# Substitutions in a nanobody against an RHS repeat protein

The target is an RHS repeat domain-containing protein from Photorhabdus caribbeanensis.

Target sequence: WVGSHRFVYDRAGRMQEKQFLAEGCRLALTKYRWNSQNQLTGLITPDGIPWEYRYDAFGRRTEKRCIPSGKRTTYLWDGDVPAEIREYQHGRLKMIRHLVFDGWELIAQQTQQFTLN

Starting nanobody, numbered sequentially rather than by an antibody scheme: QVQLVESGGGLVQAGGSLRLSCAASGRTEDIKAMGWFRQAPGKEREIVGAIDLETGLTYYADSVRGRVTISRDYAQNTVYLQMNSLKPEDTAVYYCAAAEIDLFLFPGRRNGYDYWGQGTQVTVSS

Structure prediction before any mutation:
């Protein structure tokens, strides 16, 4: 592979950094933070933008957010499948997506978008 | 409103390598994940792998794990599938797919992908 990817791992073998160097571009560095249950809790993008992730007691992701951009996504679960995804911008509800599963098969979805004035 | 165009398919000898490209155009700002699927004649379309565009983390199906790599061009809306140690059973039409929802929790679910490319043929000769 030309245009190298390089990876740095912590002592538990979890990816701590992902480095990408494209010809003619600056190094793209992604940093990762993990909890003791091997779940991603934090990320810093190549542009230095931080993301945070939260989980419920069953290990299902309930939230991701980026404080500098005001972006926040919440996940409502119905058992092992997501039922609803909400996106917020600076605390205001921007979008709701409803998902309907038959077992593990997504059979329907509906999106509501909200105007931010 | 998103168009996906695959390229890089072709004929390759067993044990060889091939790199597929998927260029996304249109309103791509809402795309959360991109994936590669394949369909051999008479078989169901199956996941090859996927990338979460926000985190850069990847998923690979067990049948290809260790032989493929998904990457992206941070300057372009392009995702690549590098395939190594190709086998005749890898012969299929390969499809790029994109999702507006966070499907990385379920990366192999084809019906959660909102946009699909036209496919590119990969043929691996023995």
């Amino acid at each position: 592979w030309v245009g190298s990817h390089r990876f740095v791992y912590d002592r538990a073998g979890r990816m701590q950094e992902k480095q990408f160097l494209a010809e003619g571009c600056r190094l793209a560095l992604t940093k990762y933070r993990w909890n003791s249950q091997n779940q991603l809790t934090g990320l810093i993008t190549p542009d230095g933008i931080p993301w945070e992730y939260r989980y419920d007691a069953f290990g299902r992701r309930t939230e991701k957010r980026c404080i500098p951009s005001g972006k926040r996504t919440t996940y409502l679960w119905d058992g092992d499948v997501p039922a609803e995804i909400r996106e917020y911008q600076h605390g205001r509800l921007k979008m709701i997506r409803h998902l309907v599963f038959d077992g593990w098969e997504l059979i329907a979805q509906q999106t509501q978008q909200f105007t931010l004035n | 409103q998103v168009q996906l165009v695959e390229s890089g398919g072709g004929l390759v000898q067993a044990g060889g390598s091939l790199r597929l490209s998927c260029a996304a155009s249109g309103r791509t700002e809402d795309i959360k994940a991109m994936g590669w699927f394949r369909q051999a004649p008479g078989k169901e379309r199956e996941i090859v792998g996927a990338i979460d565009l926000e985190t850069g983390l990847t998923y690979y199906a067990d049948s290809v794990r260790g032989r493929v790599t998904i990457s992206r061009d941070y300057a372009q809306n392009t995702v690549y599938l590098q395939m190594n140690s190709l086998k005749p059973e890898d012969t299929a039409v390969y499809y790029c797919a994109a999702a507006e929802i966070d499907l990385f929790l379920f990366p192999g679910r084809r019906n959660g992908y909102d946009y699909w490319g036209q496919g590119t043929q990969v043929t691996v000769s023995s």

All structures and binding outcomes here are computed predictions, not measurements.

1. What does Ile101Phe/Leu105Pro do in the nanobody's CDR3 loop? It is predicted to boost binding, and this variant becomes the parent, the design on which further substitutions are made. The larger Phe101 keeps isoleucine's contacts with target Ile85 and Arg97, leaves Leu99, and reaches Glu87, Met95, Ile96 and Thr111. Where Leu105 met only target Trp77, Pro105 also meets Arg61 and Tyr75, and proline rings often sit well against aromatic faces. The pose shifts too, trading a salt bridge to target Arg97 for new ones to Lys64 and Lys71, so neither substitution can take sole credit.

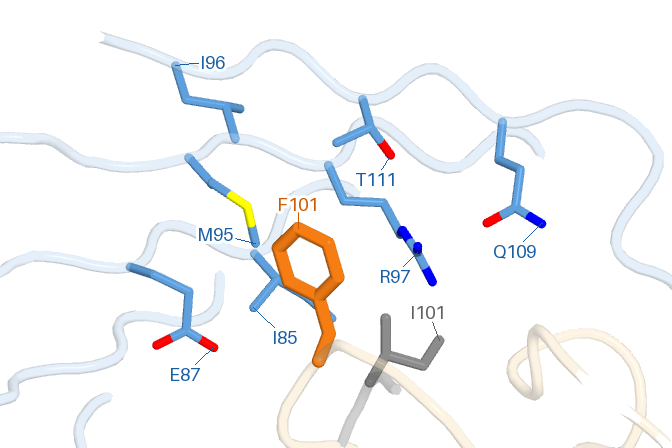
Ile101Phe, with the old side chain gray, the new one orange, and target residues including Ile85, Met95 and Arg97 blue. Only one of the repeated predictions is pictured each time, with dashes for its possible hydrogen bonds; the text follows the consensus of the predictions, so the two can differ.

2. How does Thr55Ser/Gly112Arg compare with this parent? It underperforms in silico. In CDR2, Ser55 gains a backbone hydrogen bond to target Tyr32 but, lacking threonine's methyl group, no longer rests against Trp51. Arg112 reaches target Phe101 and the Asp80 backbone, where glycine made little contact at all. The nanobody shifts and loses salt bridges to target Lys64 and Lys71, which may outweigh those gains.

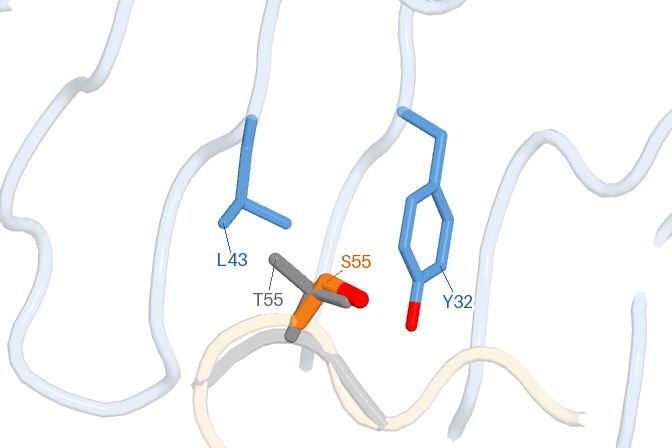
Thr55Ser near target Tyr32 and Leu43, with the old binder overlaid on the new pose.

3. What happens with two tyrosines, Gly56Tyr/Asn111Tyr? The pair is predicted to be neutral and is not kept. Gly56 only grazed target Lys18, whereas Tyr56 leans on Pro46. Tyr111 gives up asparagine's hydrogen bond to the target's Leu106 backbone and spreads over Pro82, Leu99, Phe101 and Leu106. The added nonpolar contact brings no net advantage.

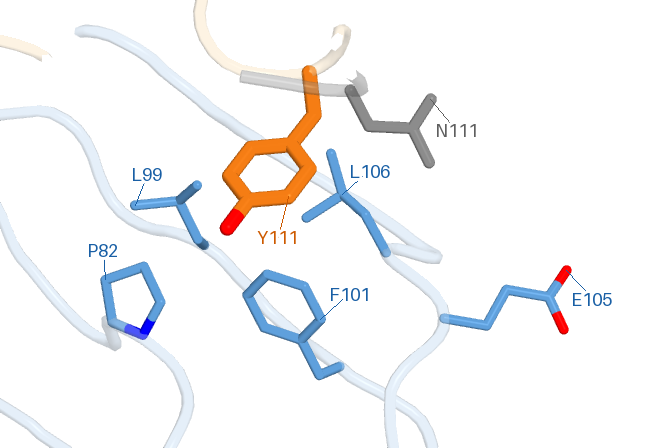
Asn111Tyr among target Pro82, Leu99, Phe101 and Leu106.

4. What is the effect of Glu54Phe/Phe104Tyr? Predicted binding is weaker. Phe54 lies against target Leu43, Thr45 and Trp51, but cannot replace glutamate's salt bridges to Lys64 and Lys71. Tyr104 turns a glancing contact with target Arg61 into a closer one, hydrogen bonding to its backbone and also touching Trp77. In the shifted pose, binder Asp52 loses its own bridge to Lys64, so lost charge pairing is a plausible cause.

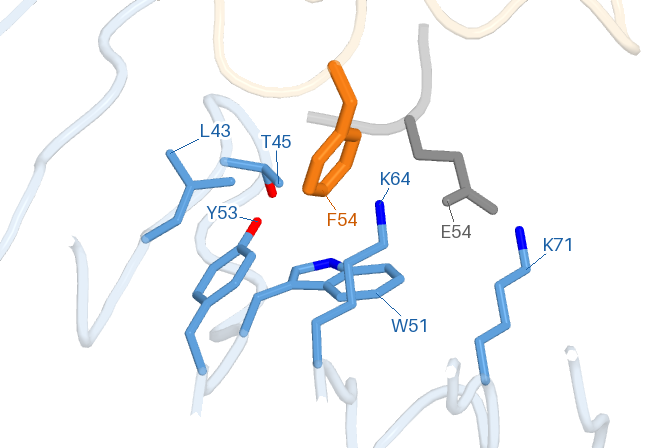
Glu54Phe beside target Leu43, Trp51, Lys64 and Lys71.

5. How does CDR2 respond to Thr55Asn/Leu57Glu? The variant outperforms the parent in silico and replaces it. Asn55 retains threonine's contacts with target Leu43 and Trp51 and adds a hydrogen bond to Tyr53. Leu57 lay against target Tyr32, Leu40 and Leu43; Glu57 keeps Leu40, hydrogen bonds to Tyr53 and forms a salt bridge with Arg61. These polar partnerships appear to suit the site, even though binder Phe101 loses some contacts.

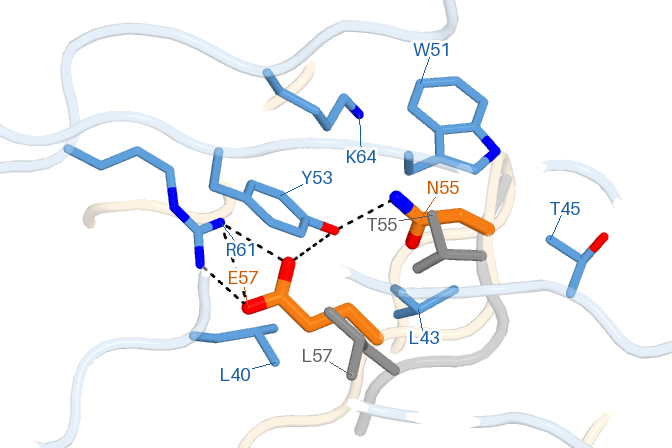
Thr55Asn/Leu57Glu with target Leu40, Leu43, Trp51, Tyr53 and Arg61.

6. What comes of Lys32Val/Phe101Glu? It is predicted to diminish binding. In CDR1, Lys32 paired with target Glu87, while valine finds no lasting partner. Glu101 makes a salt bridge to target Arg97 but gives up the ring's contact with Ile85. The pose also moves, separating binder Glu54 from target Lys64, and the new charge pair seems insufficient compensation.

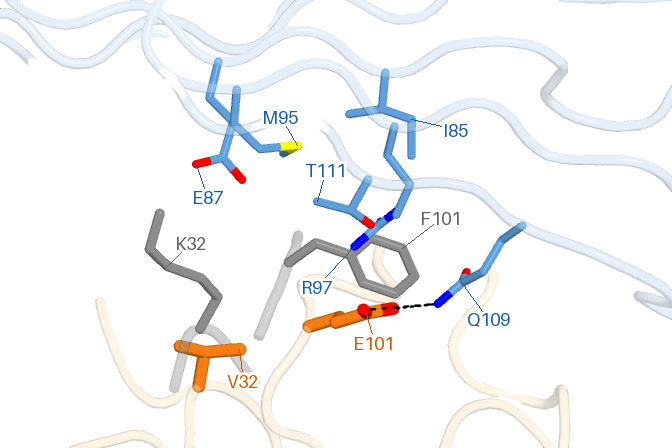
Lys32Val/Phe101Glu near target Ile85, Glu87 and Arg97.

7. How does Glu54Lys/Phe106Val fare? Predicted binding is far weaker. Lys54 still touches target Trp51, but places a positive charge where glutamate paired with Lys64 and Lys71, probably replacing attraction with repulsion. The smaller Val106 keeps target Pro82 and gains Trp77, but loses Ile85 and Leu99. Either substitution could contribute.

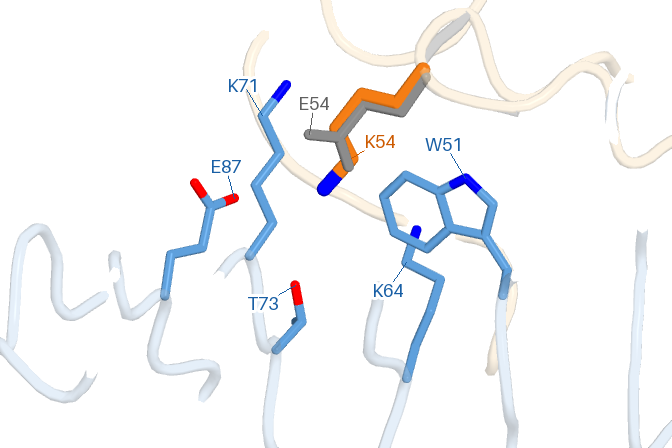
Glu54Lys with target Trp51, Lys64 and Lys71.

8. Does Asp102Asn/Arg109Tyr make a difference? It is predicted to be deleterious. Asp102 formed a salt bridge with target Lys64, hydrogen bonded to Tyr75 and touched Thr73; asparagine, similar in size but uncharged, merely brushes Lys64. Tyr109 stays against target Phe101 and gains Leu106, but loses arginine's contact and backbone hydrogen bond with Trp104. The bridge from binder Lys32 to target Glu87 also disappears, leaving several possible causes.

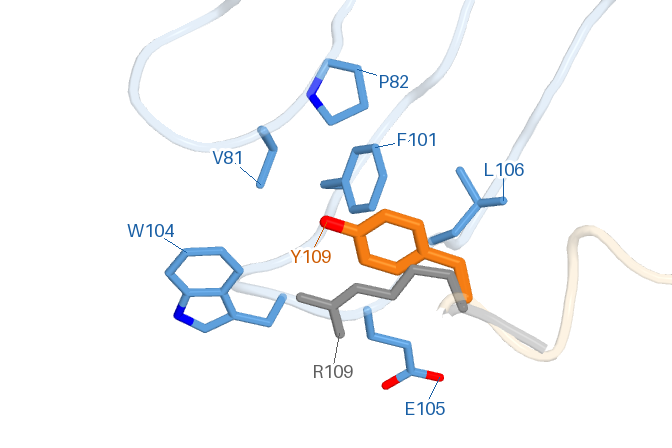
Arg109Tyr beside target Phe101, Trp104 and Leu106.

9. What about the conservative pair Glu57Gln/Asp102Glu? It underperforms in silico by a wide margin. Gln57 makes only a hydrogen bond to target Arg61 in place of the salt bridge, and lets go of Tyr53 and Leu40. Glu102 still pairs with target Lys64, but loses Thr73 and the hydrogen bond to Tyr75. The pose shifts and nearby CDR3 contacts rearrange, suggesting that charge at 57, side-chain length at 102, or both matter.

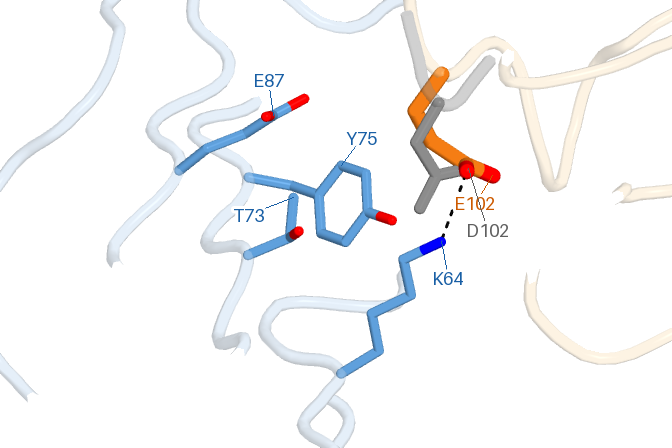
Asp102Glu near target Lys64, Thr73 and Tyr75.

10. Where does Phe106Pro/Asp114Phe leave the design? Predicted binding is essentially unchanged, and the parent stays. Pro106 loses phenylalanine's hold on target Pro82, Ile85 and Leu99, while Phe114 exchanges a salt bridge with Arg97 for contact with Leu106. The shifted pose may compensate, since binder Glu100 now pairs with target Arg97 and binder Phe101 reaches target Leu99.

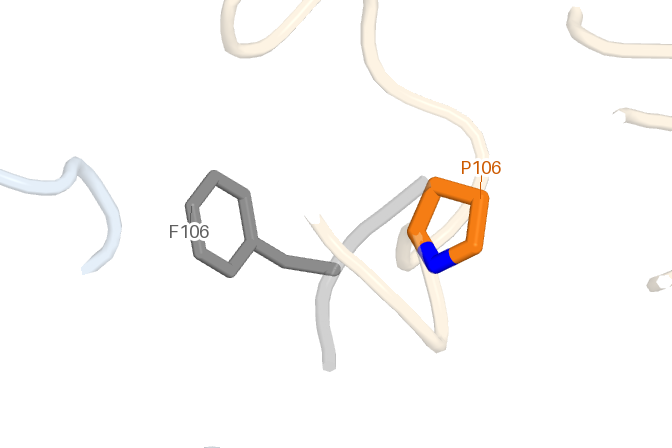
Phe106Pro, with the old binder overlaid on the new pose and no target residue close enough to draw.

11. What follows from Pro105Arg/Phe106Asn? The pair is predicted to be strongly deleterious. Proline fitted against target Arg61, Tyr75 and Trp77, whereas Arg105 brings its own positive charge close to Arg61. Asn106 only skims the hydrophobic patch that phenylalanine occupied. The nanobody moves and loses hydrogen bonds to the target backbone, consistent with repulsion and poorer packing unsettling CDR3.

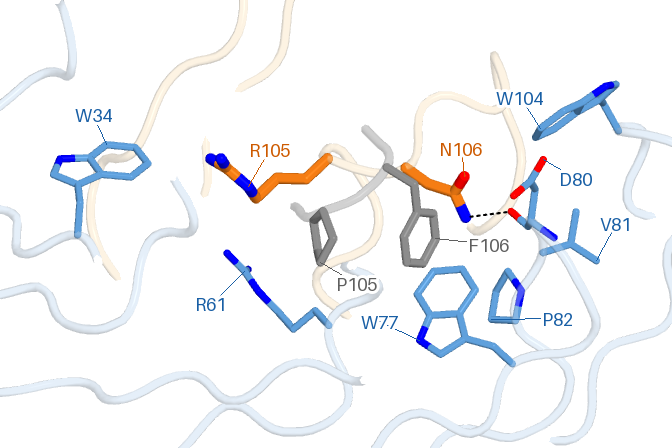
Pro105Arg/Phe106Asn near target Arg61, Trp77 and Pro82, with the old binder overlaid on the new pose.

12. How does Asn55Arg/Phe101Tyr perform? Predicted binding is much weaker. In the parent, Asn55 sits by target Leu43, Trp51 and Tyr53, and binder Phe101 meets target Ile85 and Arg97. A long, positive arginine might fit poorly near the target's Arg61 and Lys64, but the variant cannot be placed reliably, so contacts cannot explain the result.

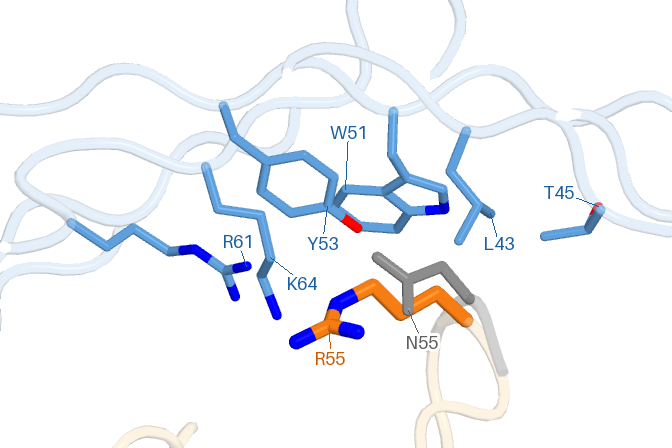
Asn55Arg with target Trp51, Tyr53, Arg61 and Lys64.

13. And Asn55Phe/Phe106Gln? This is predicted to diminish binding sharply. Phenylalanine at 55 cannot make asparagine's side-chain hydrogen bond to target Tyr53, and glutamine at 106 replaces a ring that met Pro82, Ile85 and Leu99 with a polar group. No trustworthy binding arrangement emerges, so the new contacts are unknown.

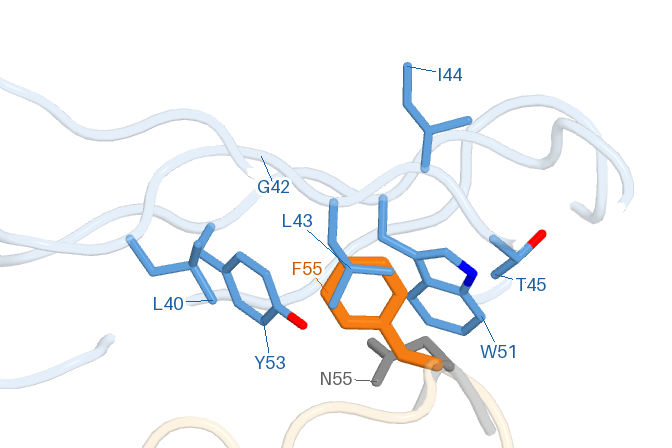
Asn55Phe near target Leu43, Trp51 and Tyr53, with the variant overlaid on the parent's pose.

14. What does Asn55Met/Pro105Val change? The variant underperforms heavily in silico. Met55 touches target Trp51, Tyr53 and Lys64, but loses Leu43 and the hydrogen bond to Tyr53. Val105 keeps target Tyr75 and Trp77 while exchanging Arg61 for Pro82. The missing hydrogen bond and the loss of proline's rigidity may matter, though these modest contact changes do not fully explain so large a drop.

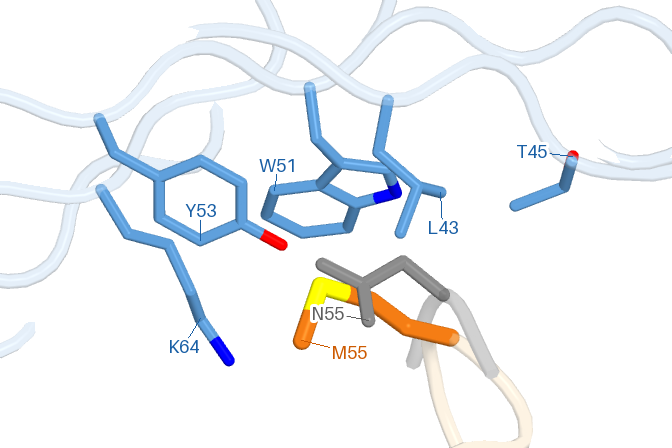
Asn55Met beside target Leu43, Trp51, Tyr53 and Lys64.

15. What do the neighbouring charges of Asn55Asp/Gly56Lys bring? Predicted binding is weaker than the parent's. Asp55 keeps target Trp51 and the Tyr53 hydrogen bond and gains a salt bridge to Lys64, but leaves Leu43. Lys56 reaches target Thr45, which glycine did not. Losses elsewhere may offset this, including the hydrogen bonds from binder Glu57 to target Tyr53 and from binder Asn111 to target Gln109.

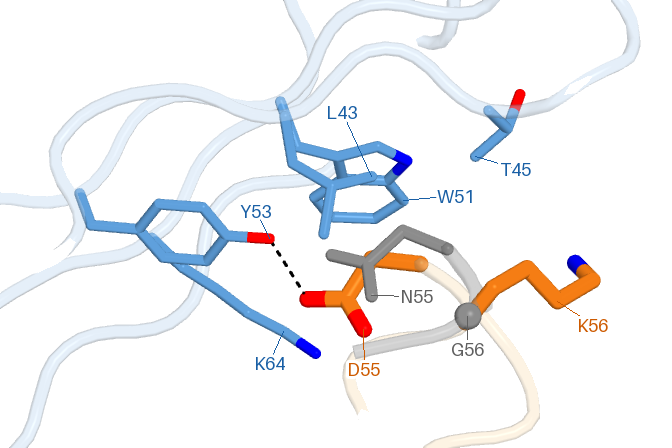
Asn55Asp/Gly56Lys with target Thr45, Trp51, Tyr53 and Lys64.

16. How does Arg109Phe/Gly112Ala compare? It is predicted to boost binding greatly and becomes the parent. Phe109 gives up arginine's hydrogen bond to the target's Trp104 backbone, but stays against target Phe101 and Trp104 and adds Pro82, a nonpolar cluster well suited to a phenyl ring. Binder Phe106 also gains target Trp77. Ala112, like glycine, scarcely reaches the target, yet it could stiffen the loop, so the gain belongs to the pair.

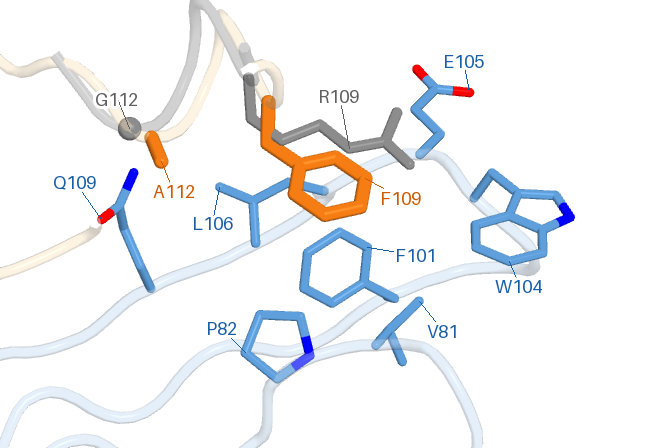
Arg109Phe/Gly112Ala among target Pro82, Phe101, Trp104 and Leu106.

17. What happens when Phe101Ile/Phe109Arg restores two starting residues? The variant underperforms in silico. Ile101 still meets target Ile85 and Arg97 and adds Met95. Arg109 recovers the hydrogen bond to the target's Trp104 backbone but loses target Pro82 and Phe101. This fits a preference for nonpolar contact at 109, although the simultaneous change at 101 prevents a clean test.

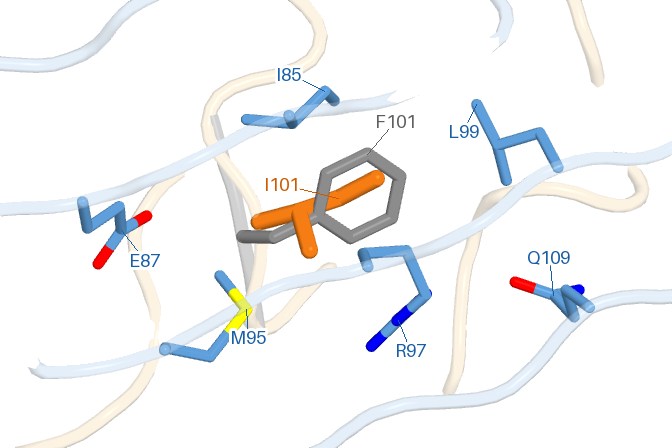
Phe101Ile near target Ile85, Met95 and Arg97.

18. What is the result of Asn111His/Asp114Leu? It is predicted to be highly deleterious. Asn111 rested on target Leu106 and made a backbone hydrogen bond to Gln109, while histidine only grazes Glu105 and Leu106. Leu114 loses the salt bridge to target Arg97, and unlike in variant 10, no other acid takes over. Binder Phe106 also slips away from target Ile85 and Leu99, suggesting a wider disturbance of the loop.

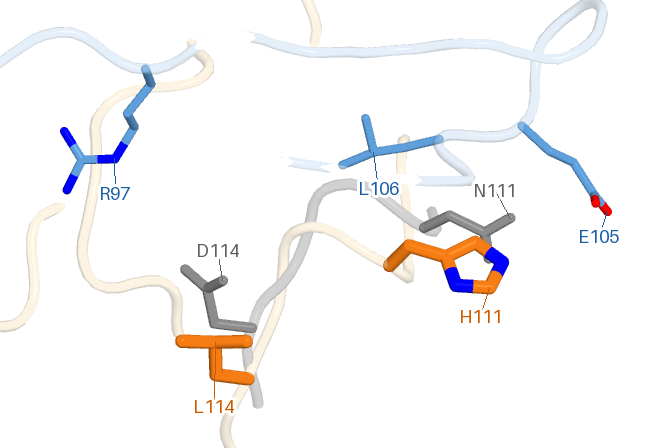
Asn111His/Asp114Leu beside target Arg97, Glu105 and Leu106.

The best design overall is variant 16, which carries Thr55Asn/Leu57Glu/Ile101Phe/Leu105Pro/Arg109Phe/Gly112Ala. Its predicted binding is far stronger than the starting nanobody's, and its interface is modelled with confidence.

Final sequence: QVQLVESGGGLVQAGGSLRLSCAASGRTEDIKAMGWFRQAPGKEREIVGAIDLENGETYYADSVRGRVTISRDYAQNTVYLQMNSLKPEDTAVYYCAAAEFDLFPFPGFRNAYDYWGQGTQVTVSS

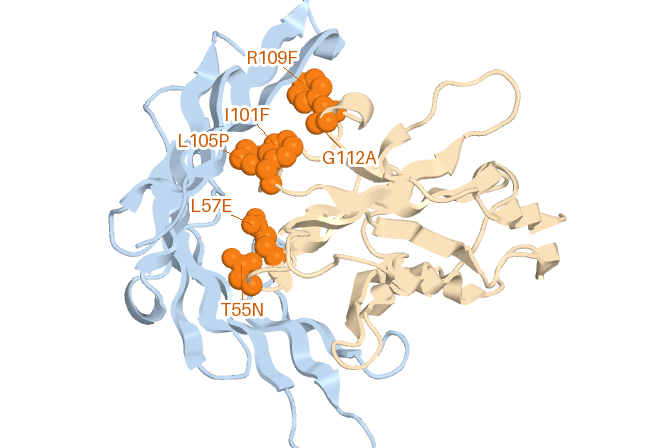
The whole final complex, with the target pale blue, the binder pale orange, and side chains that differ from the start as orange spheres.

What does this target want from a binder? Because substitutions come in pairs, preferences at single positions are inferences. The predictions favor acidic side chains facing the target's basic ones: binder Asp52, Glu54 and Asp102 around Lys64, Glu54 also reaching Lys71, Glu57 at Arg61, and Asp114 at Arg97. Binder Lys32 supplies the opposite pairing with target Glu87. Asparagine is the favored residue among those tried at 55, where it fits against target Leu43 and Trp51 while hydrogen bonding to Tyr53.

In CDR3, the predictions favor rings against the target's strands and an adjoining loop. Binder Phe101 lies on Ile85 and Arg97, Pro105 on Tyr75 and Trp77, and Phe106 on Trp77, Pro82, Ile85 and Leu99. Phe109, accompanied by Ala112, meets target Pro82, Phe101 and Trp104, with binder Asn111 beside target Leu106. Positions 106, 111 and 114 show some latitude, since each changes in one neutral variant.

The predictions disfavor positive charge at 54 or 105, bulky residues at 55, and removing the acids at 54, 57 or 102, and even lengthening Asp102 is suspect. They also argue against adding new contacts at the expense of the salt bridges around target Lys64 and Lys71.